# Reshaping a nanobody against a bacterial amidohydrolase-related protein

The target is a bacterial amidohydrolase-related domain-containing protein.

Target sequence: MMWKVCDEFKIPIMVHTGTGIPFSLPAHCIGRAKQFPNVKCIFAHSGMILGAGEVFLAADECSNIYMDTSWTAAHHIEHMVKHYGAKRVMFAGDEASNIPSELAKYNTIDLTEEEWQWCMGRAANEVFRLGLQF

Starting nanobody, numbered sequentially along its chain: QVQLVESGGGLVQAGGSLRLSCAASGSTDSIAFAGWYRQAPGKQRDFLAVIDDQQKATYADSVKGRFTISRDNAKNTAYLQMNSLKVEDTAVYYCAAFWDELNLFVYWGQGTQVTVSS

Folding the sequences together gives this model.
């Protein structure tokens, strides 16, 4: 079972979230996240807009939920940072052609320099233990 | 481990040119894209250019025709050639790298100052 293996080896788990197949519904992860509180769980795409409410429910319930903001609306990104902290929020491009527009979303919201720095690499660096210098 | 080191910044007169370099060291075989951003004092960060591993580049409209991004995959280095510089190009210039394995997460360099004087 993937969650138990991630817990045993101290590695994070990424769950692709959104509506439709093959994406997971964010709220379906709450039970597992509570059962394995030391496993950092990243919601890829943070519900793809329509599932954002379930992301917020999960993030409220579980401090080990992290949010990848690819395909996420700019106002949802701002909400995530301000309510859950920038350390739980990370930029992702998902698709090469989306990199300019994904980055532009961050210019439209009110983030401090420190919050921006966390979203733009520091959070991913800590979660994935990449050893990058900031 | 990857480190990004920008170089080539400095003071230049309007109309002049500069070439910025961003050297990546460490395990770099997964870098799918390299890009350049800038931030002027009191301004938000501006996208300038991004280039993929097949040398396909995309530019912001504000710099098209004046700036050219390139990359040397053998040296793990991206370049930004800046021509016809204007005072409004004064900013800290940052390079960025994007990794396929981690859903194209981004890692930024420390930045290099470019100052264009009239």
């Amino acid at each position: 079972m993937m969650w138990k293996v991630c817990d045993e080896f101290k590695i994070p788990i990424m769950v692709h979230t959104g509506t439709g197949i093959p994406f997971s519904l964010p709220a379906h992860c709450i039970g597992r996240a509570k059962q394995f509180p030391n496993v950092k769980c990243i919601f890829a795409h943070s519900g793809m807009i329509l599932g954002a409410g379930e992301v917020f429910l999960a993030a409220d319930e579980c401090s080990n939920i992290y949010m990848d903001t690819s395909w996420t609306a700019a106002h949802h990104i701002e909400h995530m940072v301000k309510h859950y902290g920038a350390k739980r929020v990370m930029f992702a491009g998902d698709e090469a052609s989306n990199i300019p527009s994904e980055l532009a979303k961050y210019n439209t919201i009110d983030l401090t320099e420190e919050e921006w720095q966390w979203c733009m690499g520091r959070a991913a660096n800590e979660v994935f233990r990449l050893g990058l210098q900031f | 481990q990857v480190q990004l080191v920008e170089s080539g910044g400095g003071l230049v007169q309007a109309g002049g040119s500069l070439r910025l370099s961003c050297a990546a060291s460490g395990s770099t075989d997964s870098i799918a894209f390299a890009g350049w951003y800038r931030q002027a004092p009191g301004k938000q960060r501006d996208f300038l250019a991004v280039i993929d591993d097949q040398q396909k580049a995309t530019y912001a409209d504000s710099v098209k025709g004046r700036f050219t991004i390139s990359r040397d995959n053998a040296k793990n280095t991206a370049y930004l050639q800046m021509n016809s510089l204007k005072v409004e190009d004064t900013a800290v210039y940052y390079c960025a790298a994007f990794w396929d394995e981690l859903n194209l997460f981004v890692y930024w360099g420390q930045g290099t100052q470019v100052t264009v004087s009239s």

Every structure and outcome here is a computational prediction, and nothing has been measured experimentally.

1. What happens with F33L+Y107V, in CDR1 and CDR3? The pair scores below the starting design, which remains the running best. The binder's Phe33 rests against target Ala96 and Ile99, while its Tyr107 lies along target Leu132, Gln133 and Phe134 and hydrogen bonds to the Gln133 backbone. Smaller side chains may cover these surfaces less well, but the variant has no reliable pose to check.

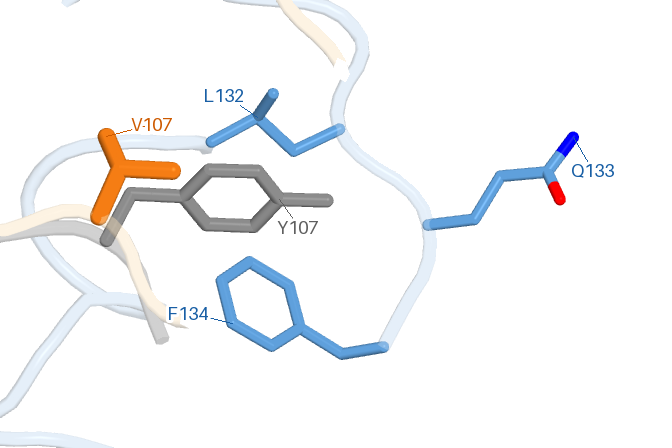
Y107V beside target Leu132, Gln133 and Phe134, with the old side chain gray, the new one orange and target residues blue. The close-ups each come from a single predicted structure, whose polar contacts are dashed; some don't hold up in repeat predictions, and the text doesn't count them.

2. How does L102Q+N103D fare in CDR3? It scores about level with the running best and is not kept. Binder Gln102 gives up leucine's contacts with target Phe128 and Leu130 and only grazes Met14. Binder Asp103 keeps asparagine's backbone bonds to target Gly93 and Asp94, but loses the hydrogen bonds to Asp68 and Ser70 and brings a negative charge near both target aspartates. These changes look unfavorable, so the contacts don't explain the tie.

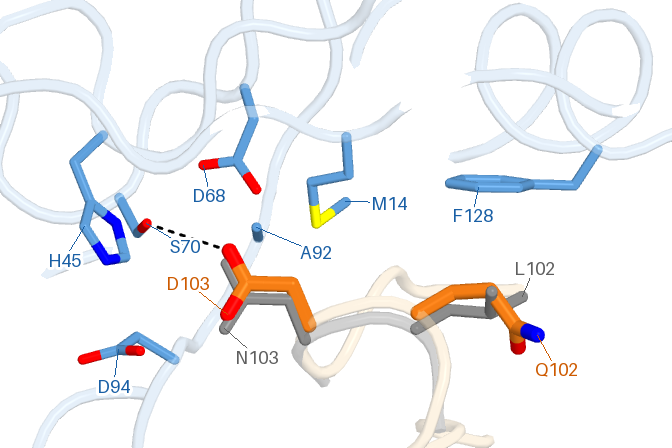
L102Q+N103D near target Met14, Asp68, Asp94 and Phe128.

3. What about N103Y+F105M in the same loop? This pair is superior by the score and becomes the running best. The pose shifts: binder Tyr103 leaves target Asp68 and Ser70 to lie against Glu95, Ala96 and Ile99, keeping a backbone bond to Gly93. Binder Met105 trades phenylalanine's contacts with target Ala124, Leu130 and Leu132 for Phe91 and Met120, adding a backbone bond to Phe91. The binder's Val2 also pairs with the backbone of target Gly131 and Gln133. The new arrangement may matter more than either side chain.

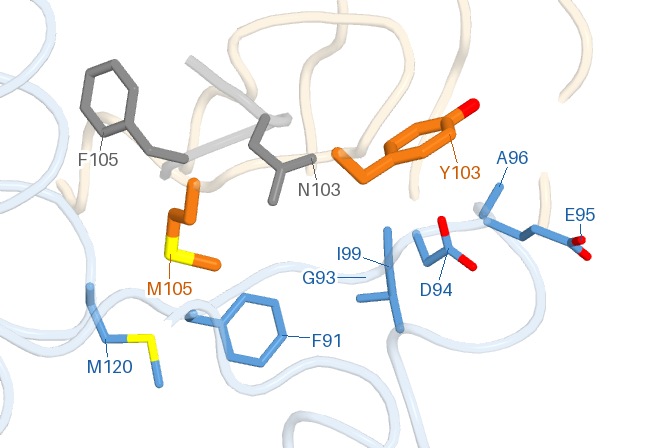
N103Y+F105M near target Phe91, Gly93, Ile99 and Met120, with the old binder laid onto the new pose.

4. Where does V50I+W99L land? Far below the running best, so it is dropped. Binder Val50 in CDR2 touches target Ala96 and Ile99, and binder Trp99 in CDR3 covers target Phe128 and Leu130. One side chain grows and the other shrinks, but with the resulting pose uncertain, neither can be singled out.

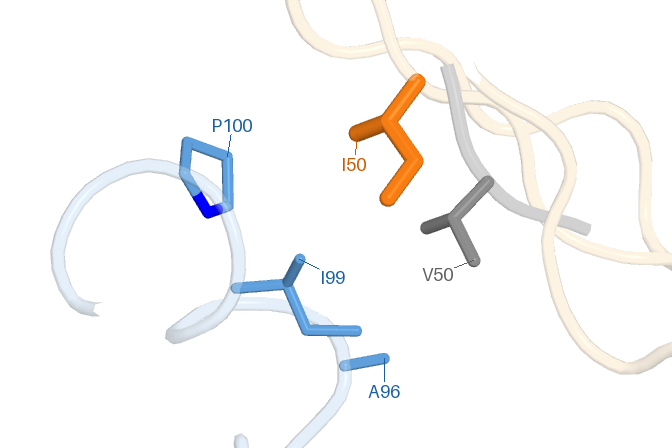
V50I beside target Ala96, Ile99 and Pro100.

5. And if the pair is W99L+E101F? It scores far above the running best and takes its place. Binder Leu99 still touches target Phe128, though no longer Leu130. Binder Glu101 only brushed target Asp94, whereas Phe101 sits against Met14 and Phe128. Swapping an acid near another acid for a ring on a nonpolar patch plausibly helps. W99L is evidently acceptable in this company, although its own contribution is unknown.

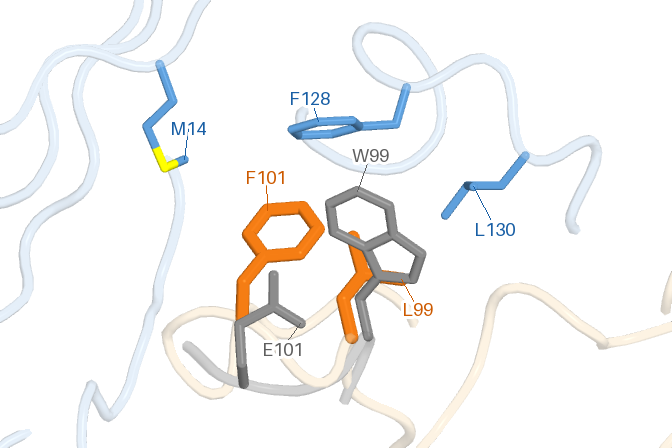
W99L+E101F beside target Met14, Phe128 and Leu130.

6. What does V50I+F101V do? The design is far inferior by the score and is set aside. Binder Val50 touches target Ile99, and binder Phe101 spans target Met14 and Phe128, a reach that valine probably lacks. No dependable pose emerges. V50I has now appeared in two large drops, which suggests little spare room there, but it had a partner each time.

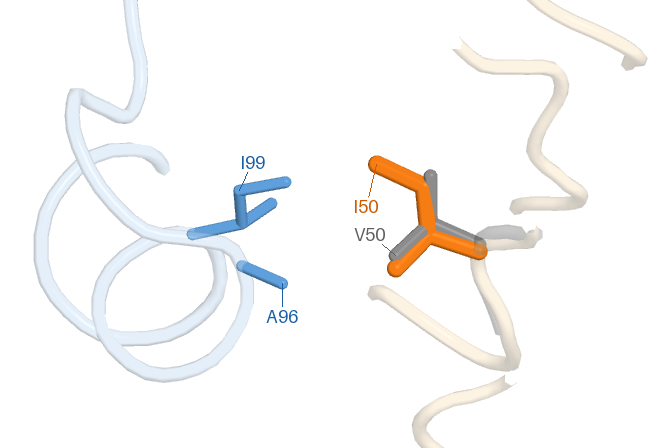
V50I near target Ala96 and Ile99, with the variant laid onto the earlier design's pose.

7. How does CDR3 take L102S+L104M? The variant scores below the running best, which stands. Binder Ser102 preserves the backbone bonds to target Gly93 and Asp94 but loses leucine's packing against Met14 and Asp94. Binder Met104 occupies the same pocket as leucine, formed by target Met90, Ala92, Ala124 and Phe128, and also reaches Asp68. Lost nonpolar contact, or a greasy side chain next to an acid, could account for the decline.

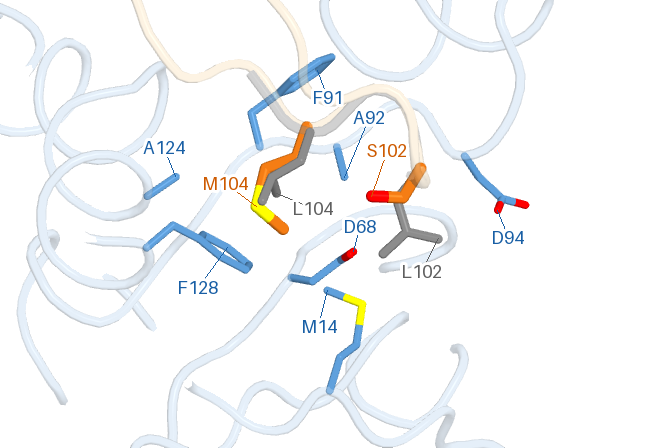
L102S+L104M among target Met14, Asp68, Ala92, Asp94, Ala124 and Phe128.

8. What comes of F98L+L104F, which exchanges two CDR3 side chains? It falls far below the running best and is discarded. Binder Phe98 leans on target Ile99, and binder Leu104 sits in the pocket between target Met90 and Phe128. A rigid ring may be too bulky for that pocket, though the model cannot place this variant with confidence.

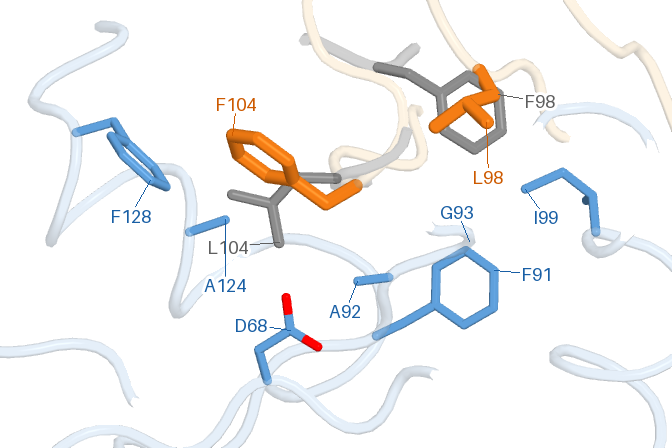
F98L+L104F near target Ala92, Ile99, Ala124 and Phe128.

9. How does Y103H+V106M compare? By the score it is far inferior, and the running best is unchanged. Binder Tyr103 lies over target Gly93, Glu95, Ala96 and Ile99, while binder Val106 meets target Leu130 and Leu132. Histidine offers a smaller, more polar ring, and methionine is longer and more flexible than valine. Either could disturb the fit, but the pose is too uncertain to say.

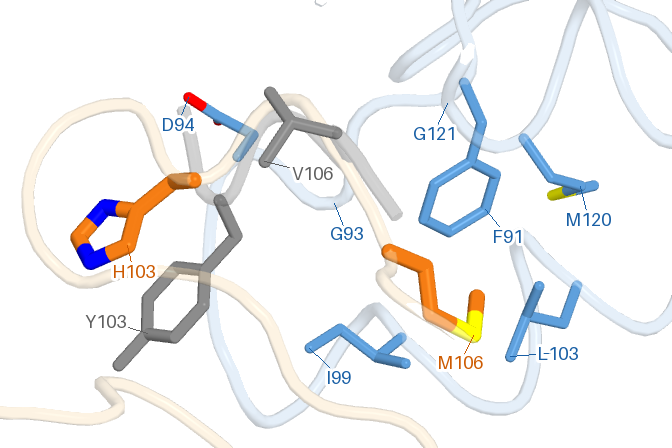
Y103H+V106M near target Phe91, Gly93, Ile99 and Met120.

10. What follows from L99I+L104P? The score drops far below the running best, and neither replacement stays. Binder Leu99 touches target Phe128, which also lines the pocket holding binder Leu104. Isoleucine branches closer to the backbone, while proline constrains the backbone and reaches less far. Both might distort CDR3, though there is no trustworthy pose to confirm it.

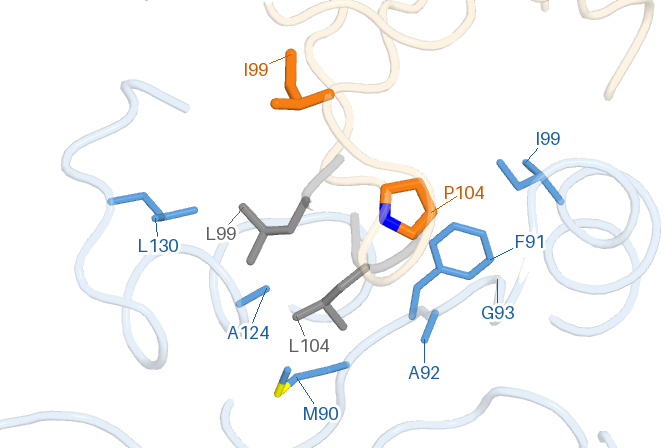
L99I+L104P near target Met90, Ala92, Ala124 and Leu130.

11. What is the effect of S30H+I31L in CDR1? The two designs score about the same, and the running best is retained. Binder Ser30 skims target Leu130 and binder Ile31 touches target Leu132, while neither new side chain makes a lasting contact. This edge of the interface appears to contribute little.

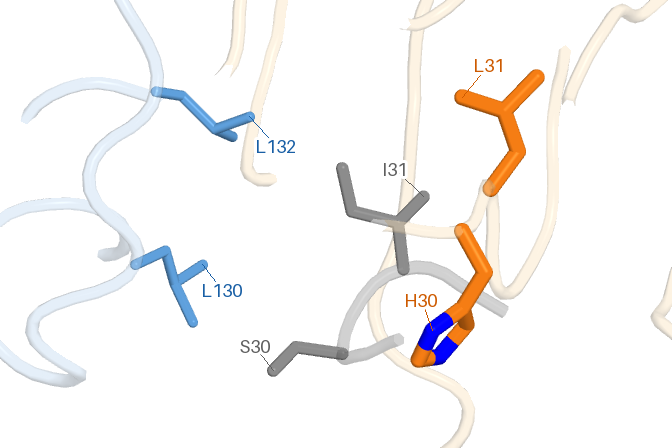
S30H+I31L near target Leu130 and Leu132.

12. Back in CDR3, how does L102I+Y107P perform? It scores far below the running best and is left behind. Binder Ile102 still reaches target Met14 but loses leucine's backbone bonds to Gly93 and Asp94. Binder Pro107 touches target Leu132 and Gln133 as well as tyrosine's partner Phe134, yet the binder's Val2 loses its backbone bonds to target Gly131 and Gln133. The added packing apparently cannot make up for losing backbone pairing at two sites.

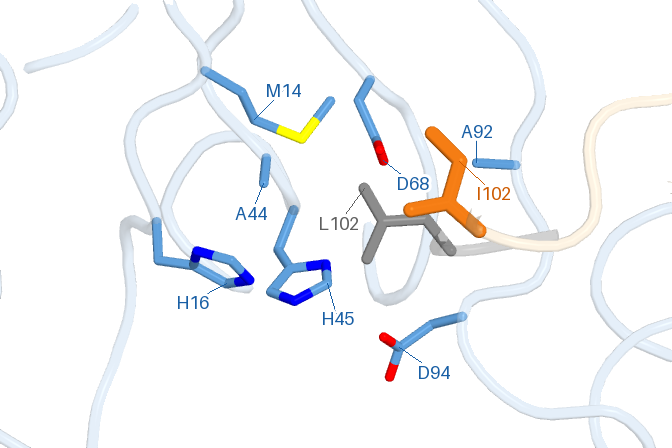
L102I among target Met14, His45, Asp68, Ala92 and Asp94.

13. What does A32P+F33G bring to CDR1? It scores above the running best and is carried forward. Neither binder position holds a steady target contact before or after, Phe33 having left the interface since the starting design. A few contacts elsewhere even disappear, including binder Phe98 against target Ile99. The contacts don't explain the gain, though proline and glycine could alter the loop's preferred shape.

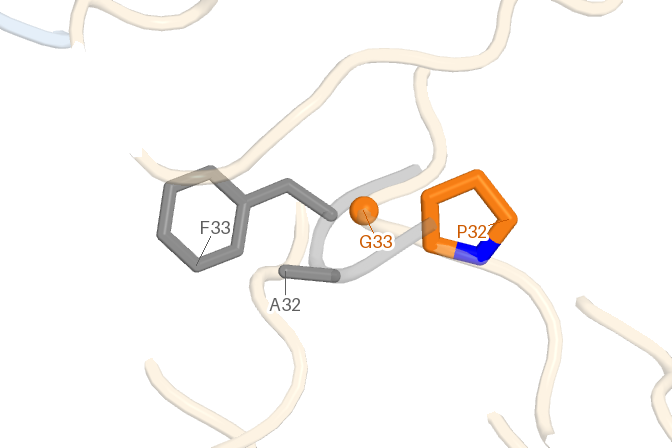
A32P+F33G, with no target residue close enough to be drawn.

14. Where does Y103S+Y107N leave the design? It is far inferior by the score, so both binder tyrosines stay. Binder Ser103 keeps the backbone bond to target Gly93 and adds a hydrogen bond to the Ala96 backbone, but no longer packs against Glu95 or Ala96. Binder Asn107 still touches target Leu132 and Phe134. Elsewhere, binder Tyr37 loses target Ile99 and Leu103, and binder Val2 loses its bond to target Gly131. Small polar groups may cover these surfaces less well than rings do.

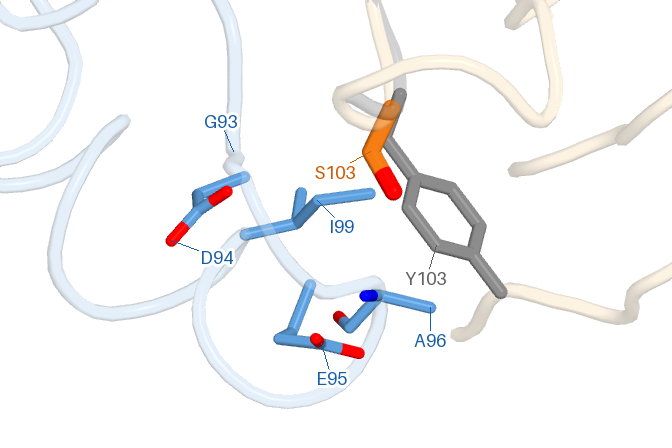
Y103S beside target Gly93, Glu95, Ala96 and Ile99.

15. What results from F101N+V106P? The pair scores far below the running best and is not adopted. Binder Asn101 gives up the ring's contacts with target Met14 and Phe128 and barely reaches Asp94, much as glutamate did. Binder Pro106 sits against target Phe91 and Met120 instead of Leu130 and Leu132, and binder Val2 loses both backbone bonds. An uncovered nonpolar patch and a displaced loop are both plausible causes.

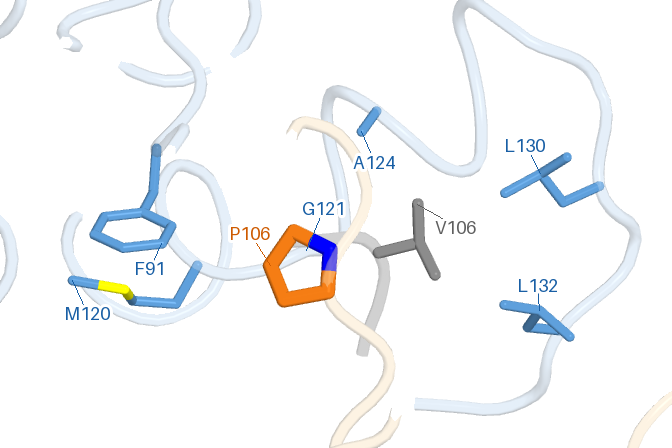
V106P among target Phe91, Met120, Leu130 and Leu132.

The best design overall comes from round 13 and carries A32P+F33G+W99L+E101F+N103Y+F105M. It scores far above the start, and its interface is predicted with confidence.

Final sequence: QVQLVESGGGLVQAGGSLRLSCAASGSTDSIPGAGWYRQAPGKQRDFLAVIDDQQKATYADSVKGRFTISRDNAKNTAYLQMNSLKVEDTAVYYCAAFLDFLYLMVYWGQGTQVTVSS

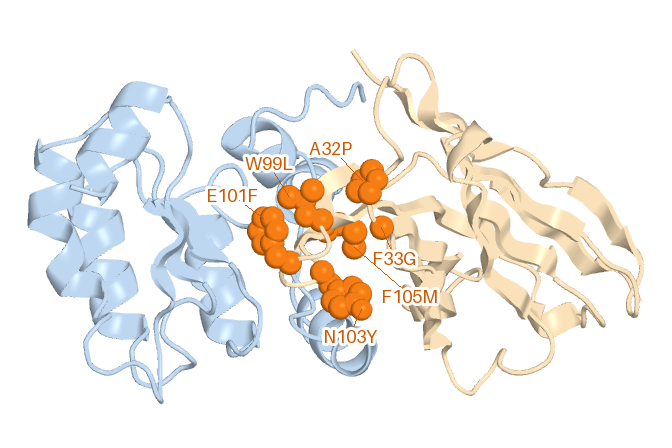
The final complex, with the target pale blue, the binder pale orange and the side chains that differ from the start as orange spheres.

What does this target want from a binder? The predictions favor a largely nonpolar CDR3 held by backbone hydrogen bonds. On the binder, that means a ring at 101 against target Met14 and Phe128, leucine at 102 pairing with target Gly93 and Asp94, and tyrosine at 103 over target Ala96 and Ile99. Binder 104 suits leucine in the pocket between target Met90 and Phe128, and binder 105 suits methionine against target Phe91 and Met120. Binder Val106 and Tyr107 cover the target's tail from Leu130 to Phe134, where binder Val2 adds backbone pairing.

The framework supplies the rest of the modelled grip: binder Tyr37 and Phe47 meet target Ile99, binder Trp108 meets target Trp116 and Met120, and binder Arg45 forms a salt bridge with target Glu113. CDR1 seems to need no direct contact.

The predictions disfavor small or polar side chains at binder 101, giving up Tyr103 or Tyr107, replacing Leu104, enlarging Val50, and putting proline at 104, 106 or 107. Since every replacement came with a partner, these are patterns across pairs, and none establishes the effect of one residue alone.